The target was L-threonylcarbamoyladenylate synthase from Bacteroidota.

Target sequence: MNELGRTVSKAVETLRKGGVILYPTDTIWGLGASIQHPEAFHRLLDLKGRPPSQTFILLVASIDMLHEYIPDLRNETIDLIKSSERPLTLIYPQSTGINESIKASDGSIGIRVVKQKFCRILIETLRHPITSTSANIHGYPYEGYKNIPASIKTGVDYAVPPSYDELDGKRPSRILKLEPDGYTVIRD

Starting minibinder sequence: MSRRARRYERRLKDDPKASAEFRKVFERFEKIHEKVGGDFTKITDPADKEAFDAYLELLDKYPF

Structure prediction before any mutation:
């Protein structure tokens, strides 16, 4: 097994047993767990410093995977995802097959179709979305991989090597909330 | 045939050689996945290790 195969195997094994990972995304570095293990949320909250409220998003590898959780996905939404030049998170009012503990209080869920190479390969191989939050402690802004706190780098069950961070992303995604007749901009 | 295999078949319909490669690689990957129960750290057969590497390389080459 080559380097990529060893890395993906270890990350997938970690996620499948309910562990948490530190990994590169198409935005900034993330903390993640498999949606098959909602109990891992407590670990993510602990690493973040137990914020009073925390919103997680899901990362999916493709529009086909998105369809598994958003069965009434409209063509206009697909076109929006495909045409976006920036990383885009959409907040969906309804979904299926997602544990209520990872949704917002109103039942909504933020989902991004990730384009970063390693992250896409990982999620495709895992076959399930990964929950995601920024790799920083609540109240302390993300300042690049080198400045990720040691408590995060050593507190995860597996940290993906930084060599897989080809994009070195510096900005969070756009966030749009889907409405019946369009969308509301949450973060531009 | 899996949802992913159908996606790649659809995206490669005008390249039958590449489409056939995807089908073969994905079918081999499905057998490995079932054999190890989705825990790829348990792959012991050298041929299965090579097939897993080929699967990842194919995903990298065709980022559909």
């Amino acid at each position: 097994m080559n380097e990529l195969g060893r890395t993906v195997s270890k990350a997938v094994e970690t996620l499948r047993k309910g562990g948490v990972i530190l990994y590169p995304t198409d935005t900034i570095w993330g903390l993640g767990a498999s949606i098959q293990h909602p109990e891992a949320f407590h670990r993510l909250l602990d690493l973040k410093g137990r914020p009073p409220s925390q919103t997680f998003i899901l990362l999916v590898a493709s529009i086909d995977m998105l369809h598994e959780y958003i069965p009434d996905l409209r063509n206009e939404t697909i076109d929006l995802i495909k045409s976006s030049e920036r990383p885009l998170t959409l907040i969906y009012p309804q979904s299926t097959g997602i544990n209520e503990s990872i949704k917002a209080s109103d039942g909504s869920i933020g989902i991004r179709v990730v384009k970063q190479k390693f992250c896409r390969i990982l999620i495709e191989t895992l076959r399930h979305p990964i929950t995601s939050t920024s790799a920083n402690i609540h109240g302390y802004p993300y300042e690049g991989y080198k400045n990720i706190p040691a408590s995060i780098k050593t507190g995860v069950d597996y940290a993906v090597p930084p060599s897989y961070d080809e994009l070195d992303g510096k900005r969070p995604s756009r966030i749009l909330k889907l409405e019946p007749d369009g969308y509301t901009v949450i973060r531009d | 045939m899996s949802r992913r295999a159908r996606r790649y078949e659809r995206r490669l319909k005008d390249d039958p050689k590449a489409s056939a490669e995807f089908r073969k690689v994905f079918e081999r990957f499905e057998k490995i996945h079932e054999k190890v129960g989705g825990d790829f750290t348990k792959i012991t057969d050298p041929a299965d290790k090579e097939a897993f590497d080929a699967y990842l390389e194919l995903l990298d080459k065709y980022p559909f």

All structures and outcomes here came from computer prediction, and none was confirmed by experiment.

Step 1 mutated the binder's Phe29 to Gly, Gly37 to Gln and Leu59 to Trp, for a large predicted loss against the starting design, the initial template. Leu59 had packed on target Ile121 and made a backbone hydrogen bond to target Arg120, while Gly37's backbone had bonded to target Arg16. The variant could not be placed reliably. Crowding by tryptophan, or a glycine weakening helix 2, may have contributed.

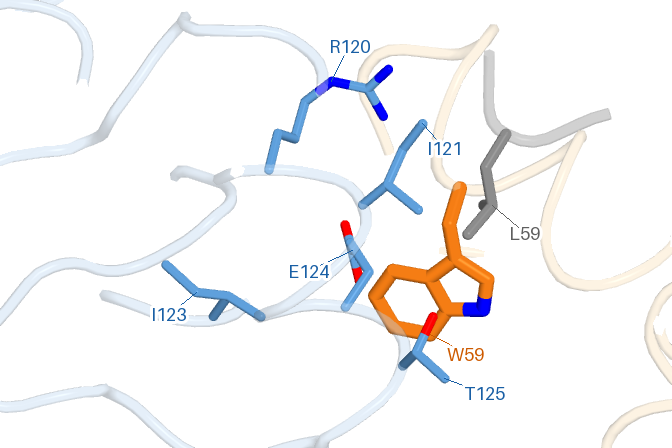
Leu59 to Trp, overlaid on the template's pose, with the old side chain gray, the new one orange, and target residues including Arg120 and Ile121 blue. Here and below, any dashes link polar atoms that lie close in one sampled model; the text goes by what most predictions agree on, which may be fewer bonds.

In step 2, Arg10 to Trp, Asp53 to Gln and Pro63 to Asp were together predicted to be harmful. Tryptophan gave up Arg10's salt bridge with target Asp64. Gln53 kept the hydrogen bond to the backbone of target Asn2 but no longer packed on target Met1, and the binder's Ile43 and Leu56 also lost hydrophobic contacts. These losses apparently outweighed gains such as Asp63's salt bridge to target Arg120.

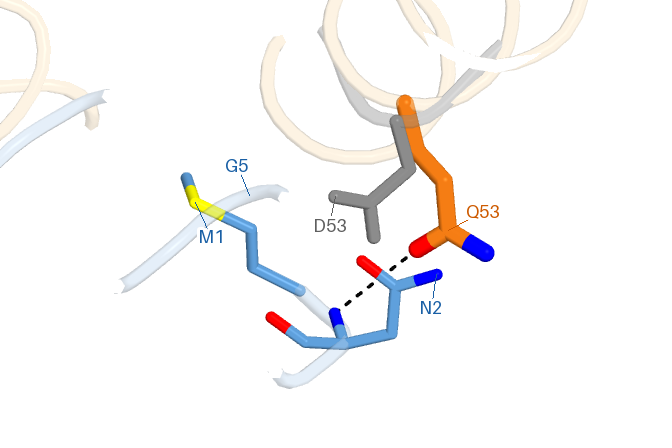
Asp53 to Gln beside target Met1, Asn2 and Gly5.

Step 3 paired Asp39 to Lys with Lys49 to Ile and was predicted to be very harmful. Asp39 had rested against target Glu13, so a positive charge might have seemed suitable, but lysine found no lasting partner. Ile49 still packed on target Met1. Elsewhere, the binder's Phe52 left target Thr125 and its Arg7 lost a hydrogen bond to target Ser62, suggesting a shifted fit.

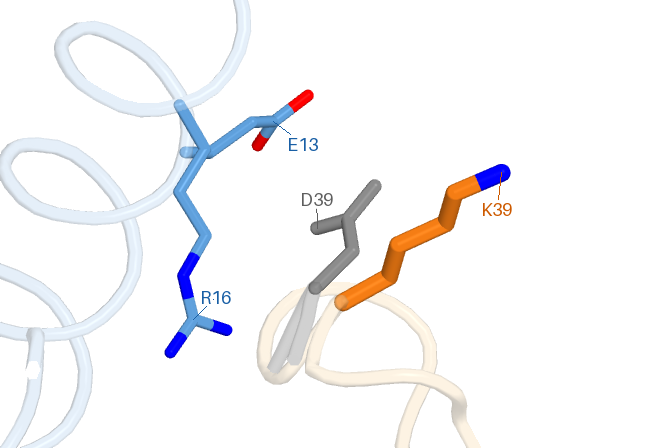
Asp39 to Lys with target Glu13 and Arg16.

Tyr55 to Lys and Leu56 to Lys, in step 4, brought a large predicted loss. Both sat on helix 3, where Tyr55 had lain against target Thr125 and Leu56 against target Leu4 and Val8. No dependable complex emerged, plausibly because charged side chains are costly to bury against a largely nonpolar surface.

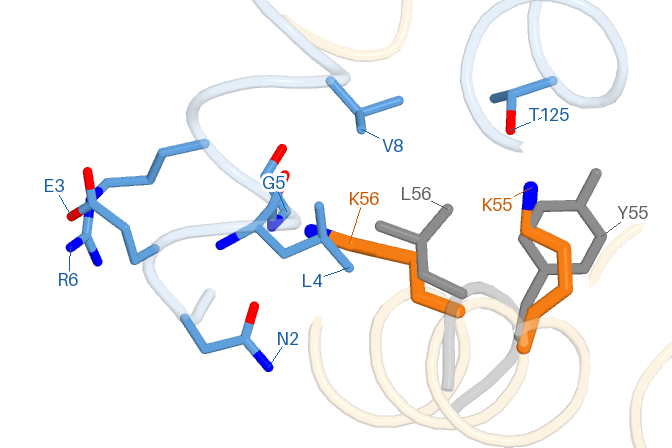
Tyr55 to Lys and Leu56 to Lys, overlaid on the template's pose near target Leu4, Val8 and Thr125.

Step 5, Arg7 to Met with Lys49 to Ala, was predicted to be harmless but no improvement, so the template stayed. Methionine only packed on target Asp64, whereas arginine had made salt bridges to target Asp64 and Glu124 and a hydrogen bond to target Ser62. Ala49 still reached target Met1. Neither positive charge seemed essential, perhaps because exposed salt bridges compete with water.

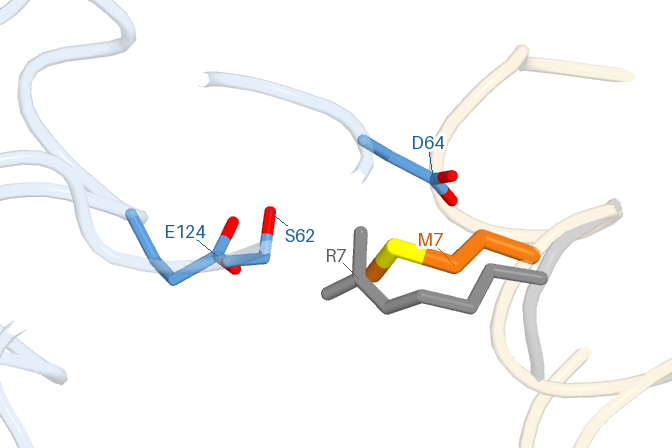
Arg7 to Met near target Ser62, Asp64 and Glu124.

Step 6 combined Gly38 to Tyr, Ile43 to Met and Phe52 to Asp, with a large predicted loss. Phe52 had covered target Met1, Gly5 and Thr125, loop residue Ile43 had also packed on that methionine, and Gly38 had grazed target Val12 and Arg16. The variant's position was uncertain. Replacing a packed ring with a carboxylate was a likely cause, though the loop mutations could have shared the blame.

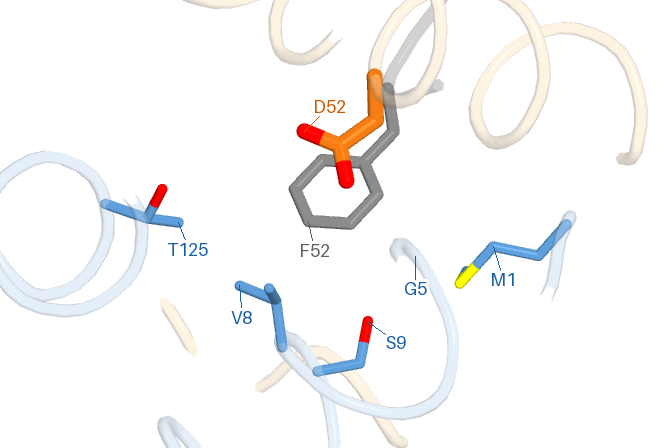
Phe52 to Asp, overlaid on the template's pose near target Met1, Gly5 and Thr125.

In step 7, Arg3 to Phe and Ile43 to Phe were predicted to be strongly harmful. Arg3, on helix 1, had lain against target Asp64, while phenylalanine only brushed target Glu68 and offered this acidic patch no complementary charge. Phe43 kept the contact with target Met1. These modest changes did not explain the size of the loss.

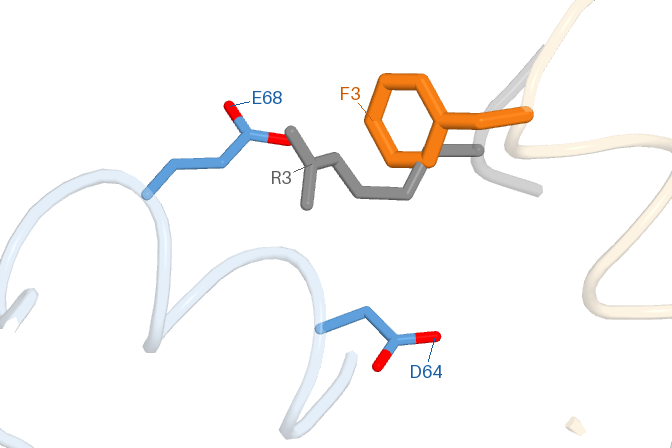
Arg3 to Phe with target Asp64 and Glu68.

Step 8 introduced Arg4 to Tyr, His33 to Tyr and Pro63 to Gly, a predicted gain that became the template. Arg4 had formed a salt bridge and a backbone hydrogen bond with target Glu124, but had also sat close to the like charge of target Arg127. Tyr4 packed on that arginine instead, and the binder's Tyr8 now bonded to target Glu124. Tyr33 kept histidine's packing on target Arg127 and added a hydrogen bond to target Arg16, while Gly63's backbone bonded to target Arg120. Trading repulsion for an aromatic contact may have helped, but no mutation was tested alone.

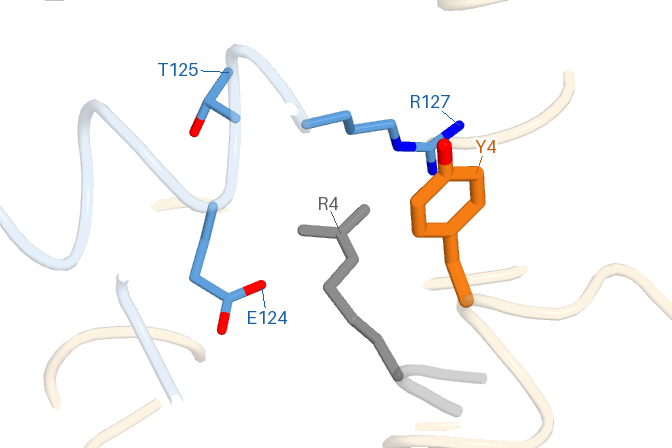
Arg4 to Tyr beside target Glu124, Thr125 and Arg127.

Phe29 to Leu, Tyr33 to Phe and Asp53 to Glu made up step 9 and gave a large predicted loss. Phe33 still packed on target Arg127 but lacked the hydroxyl for bonding to target Arg16. Glu53 kept aspartate's contacts with target Met1 and Asn2, and position 29 remained marginal to the interface. The missing bond may have mattered, as might altered packing within the binder.

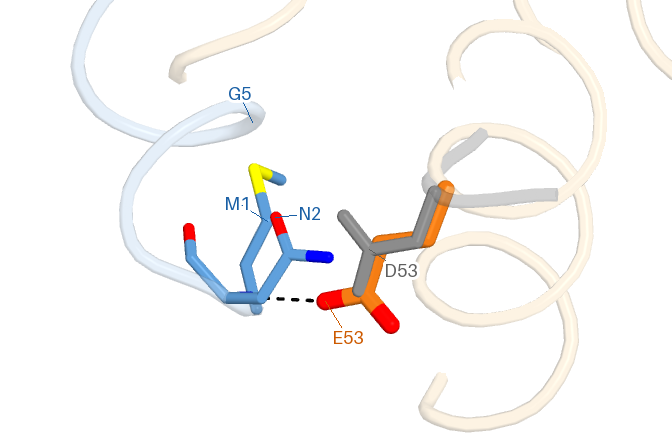
Asp53 to Glu with target Met1, Asn2 and Gly5.

Step 10 changed Tyr4 to Asp, Phe40 to His and Lys49 to Ile, and was predicted to be very harmful. Tyr4 had packed on target Arg127, Lys49 on target Met1, and Phe40 had reached from its loop to target Ser9, Val12 and Thr125. No trustworthy arrangement was found. The smaller, more polar histidine may have suited that patch poorly, and aspartate removed the ring at position 4.

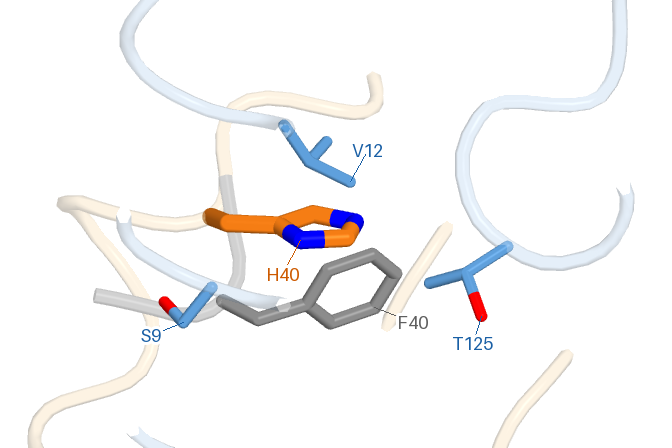
Phe40 to His against target Ser9, Val12 and Thr125.

For step 11, Phe29 to Met and Lys49 to His, the prediction was a loss. His49 packed on target Met1 as lysine had, and Met29, like phenylalanine, scarcely reached target Arg127. The contacts offered no explanation. Every variant replacing Phe29 had fared worse, hinting that it supported the binder's fold, though it never changed alone.

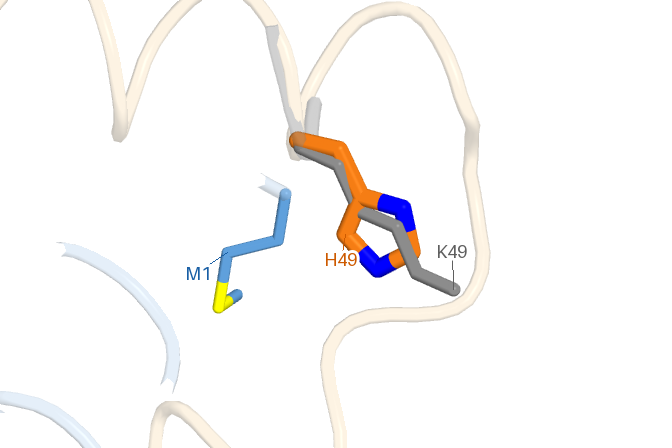
Lys49 to His next to target Met1.

Step 12 took Arg11 to His, Leu56 to Ala and Phe64 to Thr, for a large predicted loss. Arg11 had been at the interface's edge, and Phe64's backbone had bonded to target Arg120. The variant had no reliable placement. Alanine was probably too short to replace leucine against target Leu4 and Val8, which, with step 4, suggested a need for nonpolar bulk there.

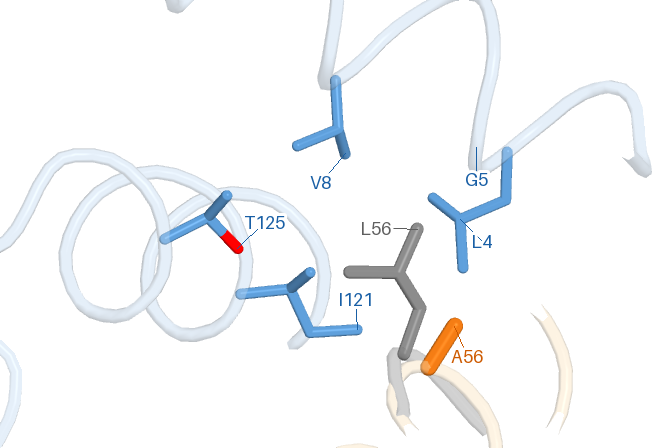
Leu56 to Ala near target Leu4, Val8 and Ile121.

In step 13, Arg11 to Gly with Phe52 to His was predicted to be strongly harmful. Again the complex was uncertain. As in step 6, a polar residue replaced the phenyl ring covering target Met1, Gly5 and Thr125. Glycine could also have destabilized helix 1, so the cause remained ambiguous.

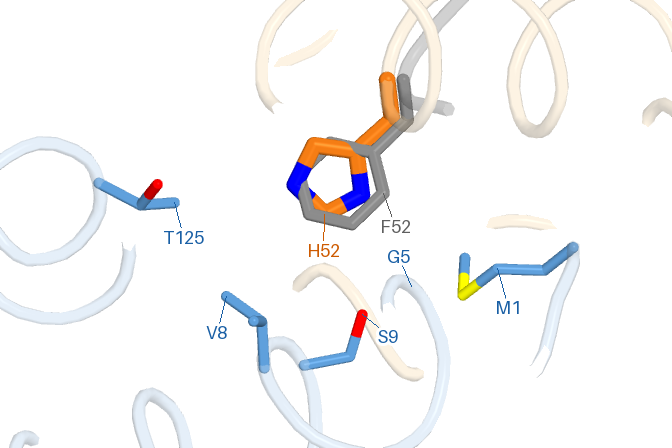
Phe52 to His, overlaid on the template's pose near target Met1, Gly5 and Thr125.

Step 14, Arg11 to Lys with Phe64 to Leu, was predicted to be helpful, and both mutations entered the template. Arg11 had only skimmed target Ser62, Asp64 and Glu124, whereas lysine formed a salt bridge with that aspartate. The binder's terminal Leu64 lost the backbone bond to target Arg120. The new charge pair was a possible source of the gain, though its effect was not isolated.

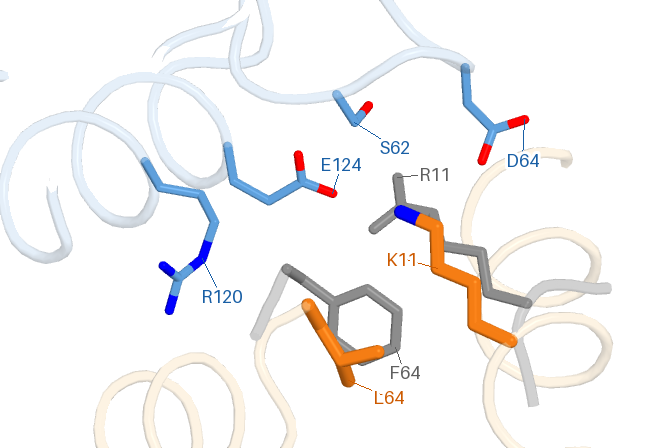
Arg11 to Lys and Phe64 to Leu with target Ser62, Asp64, Arg120 and Glu124.

Step 15 returned Lys11 to Arg and changed Asp60 to Gln, a combination predicted to be neutral and not kept. Arginine now made salt bridges to target Asp64 and Glu124 and a hydrogen bond to target Ser62, but approached the positive target Arg120. Gln60 kept packing on target Ile121 and lost the salt bridge to target Lys117. The effects may have cancelled, or both been small, so lysine was not clearly superior at position 11.

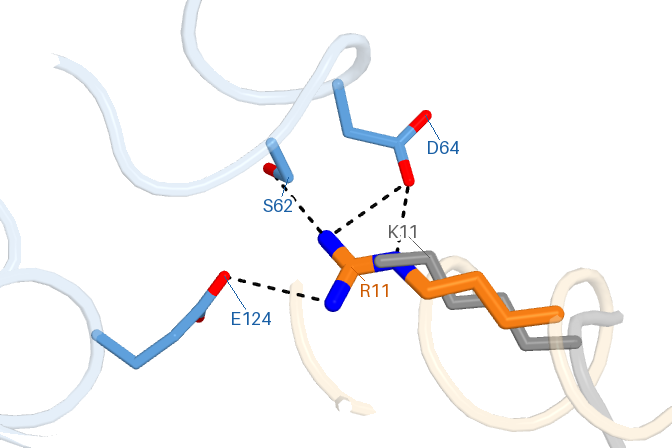
Lys11 to Arg near target Ser62, Asp64 and Glu124.

The best design came from step 14 and carried Arg4 to Tyr, Arg11 to Lys, His33 to Tyr, Pro63 to Gly and Phe64 to Leu. It showed a large predicted gain over the start, with a confidently modelled interface.

Final sequence: MSRYARRYERKLKDDPKASAEFRKVFERFEKIYEKVGGDFTKITDPADKEAFDAYLELLDKYGL

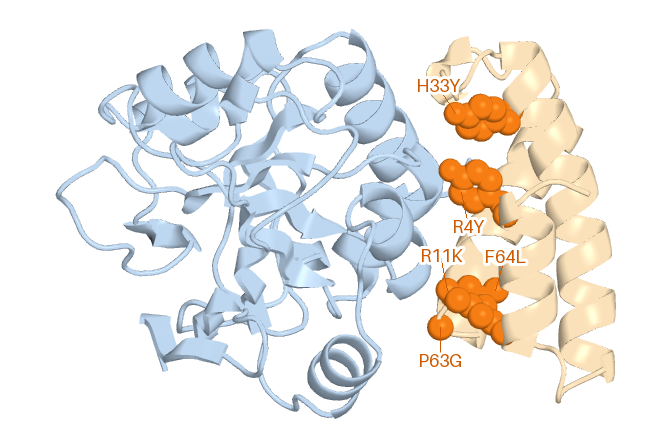
The final complex, with the target pale blue, the binder pale orange and side chains differing from the start as orange spheres.

Overall, the predictions favored large nonpolar side chains at the center of the interface: Phe40 on target Ser9, Val12 and Thr125, Phe52 on target Met1, Gly5 and Thr125, and Leu56 on target Leu4 and Val8. Alongside them, the binder's Ile43 packed on target Met1, Leu59 on target Ile121, and Asp53 bonded to the backbone of target Asn2.

Around this center, they favored tyrosines at binder positions 4 and 33 against target Arg127, and positive residues at 3, 10 and 11 facing target Asp64 and Glu68, with more latitude at 7. The binder's Glu30 and Asp60 paired with target Arg127 and Lys117, and the backbones of its Gly37 and Gly38 met target Arg16.

The predictions argued against polar or small residues at binder positions 40, 52 and 56, against replacing Phe29 or the loop glycines, and possibly against a positive charge beside target Arg127. Because mutations always came in groups, these preferences remained inferences about each position.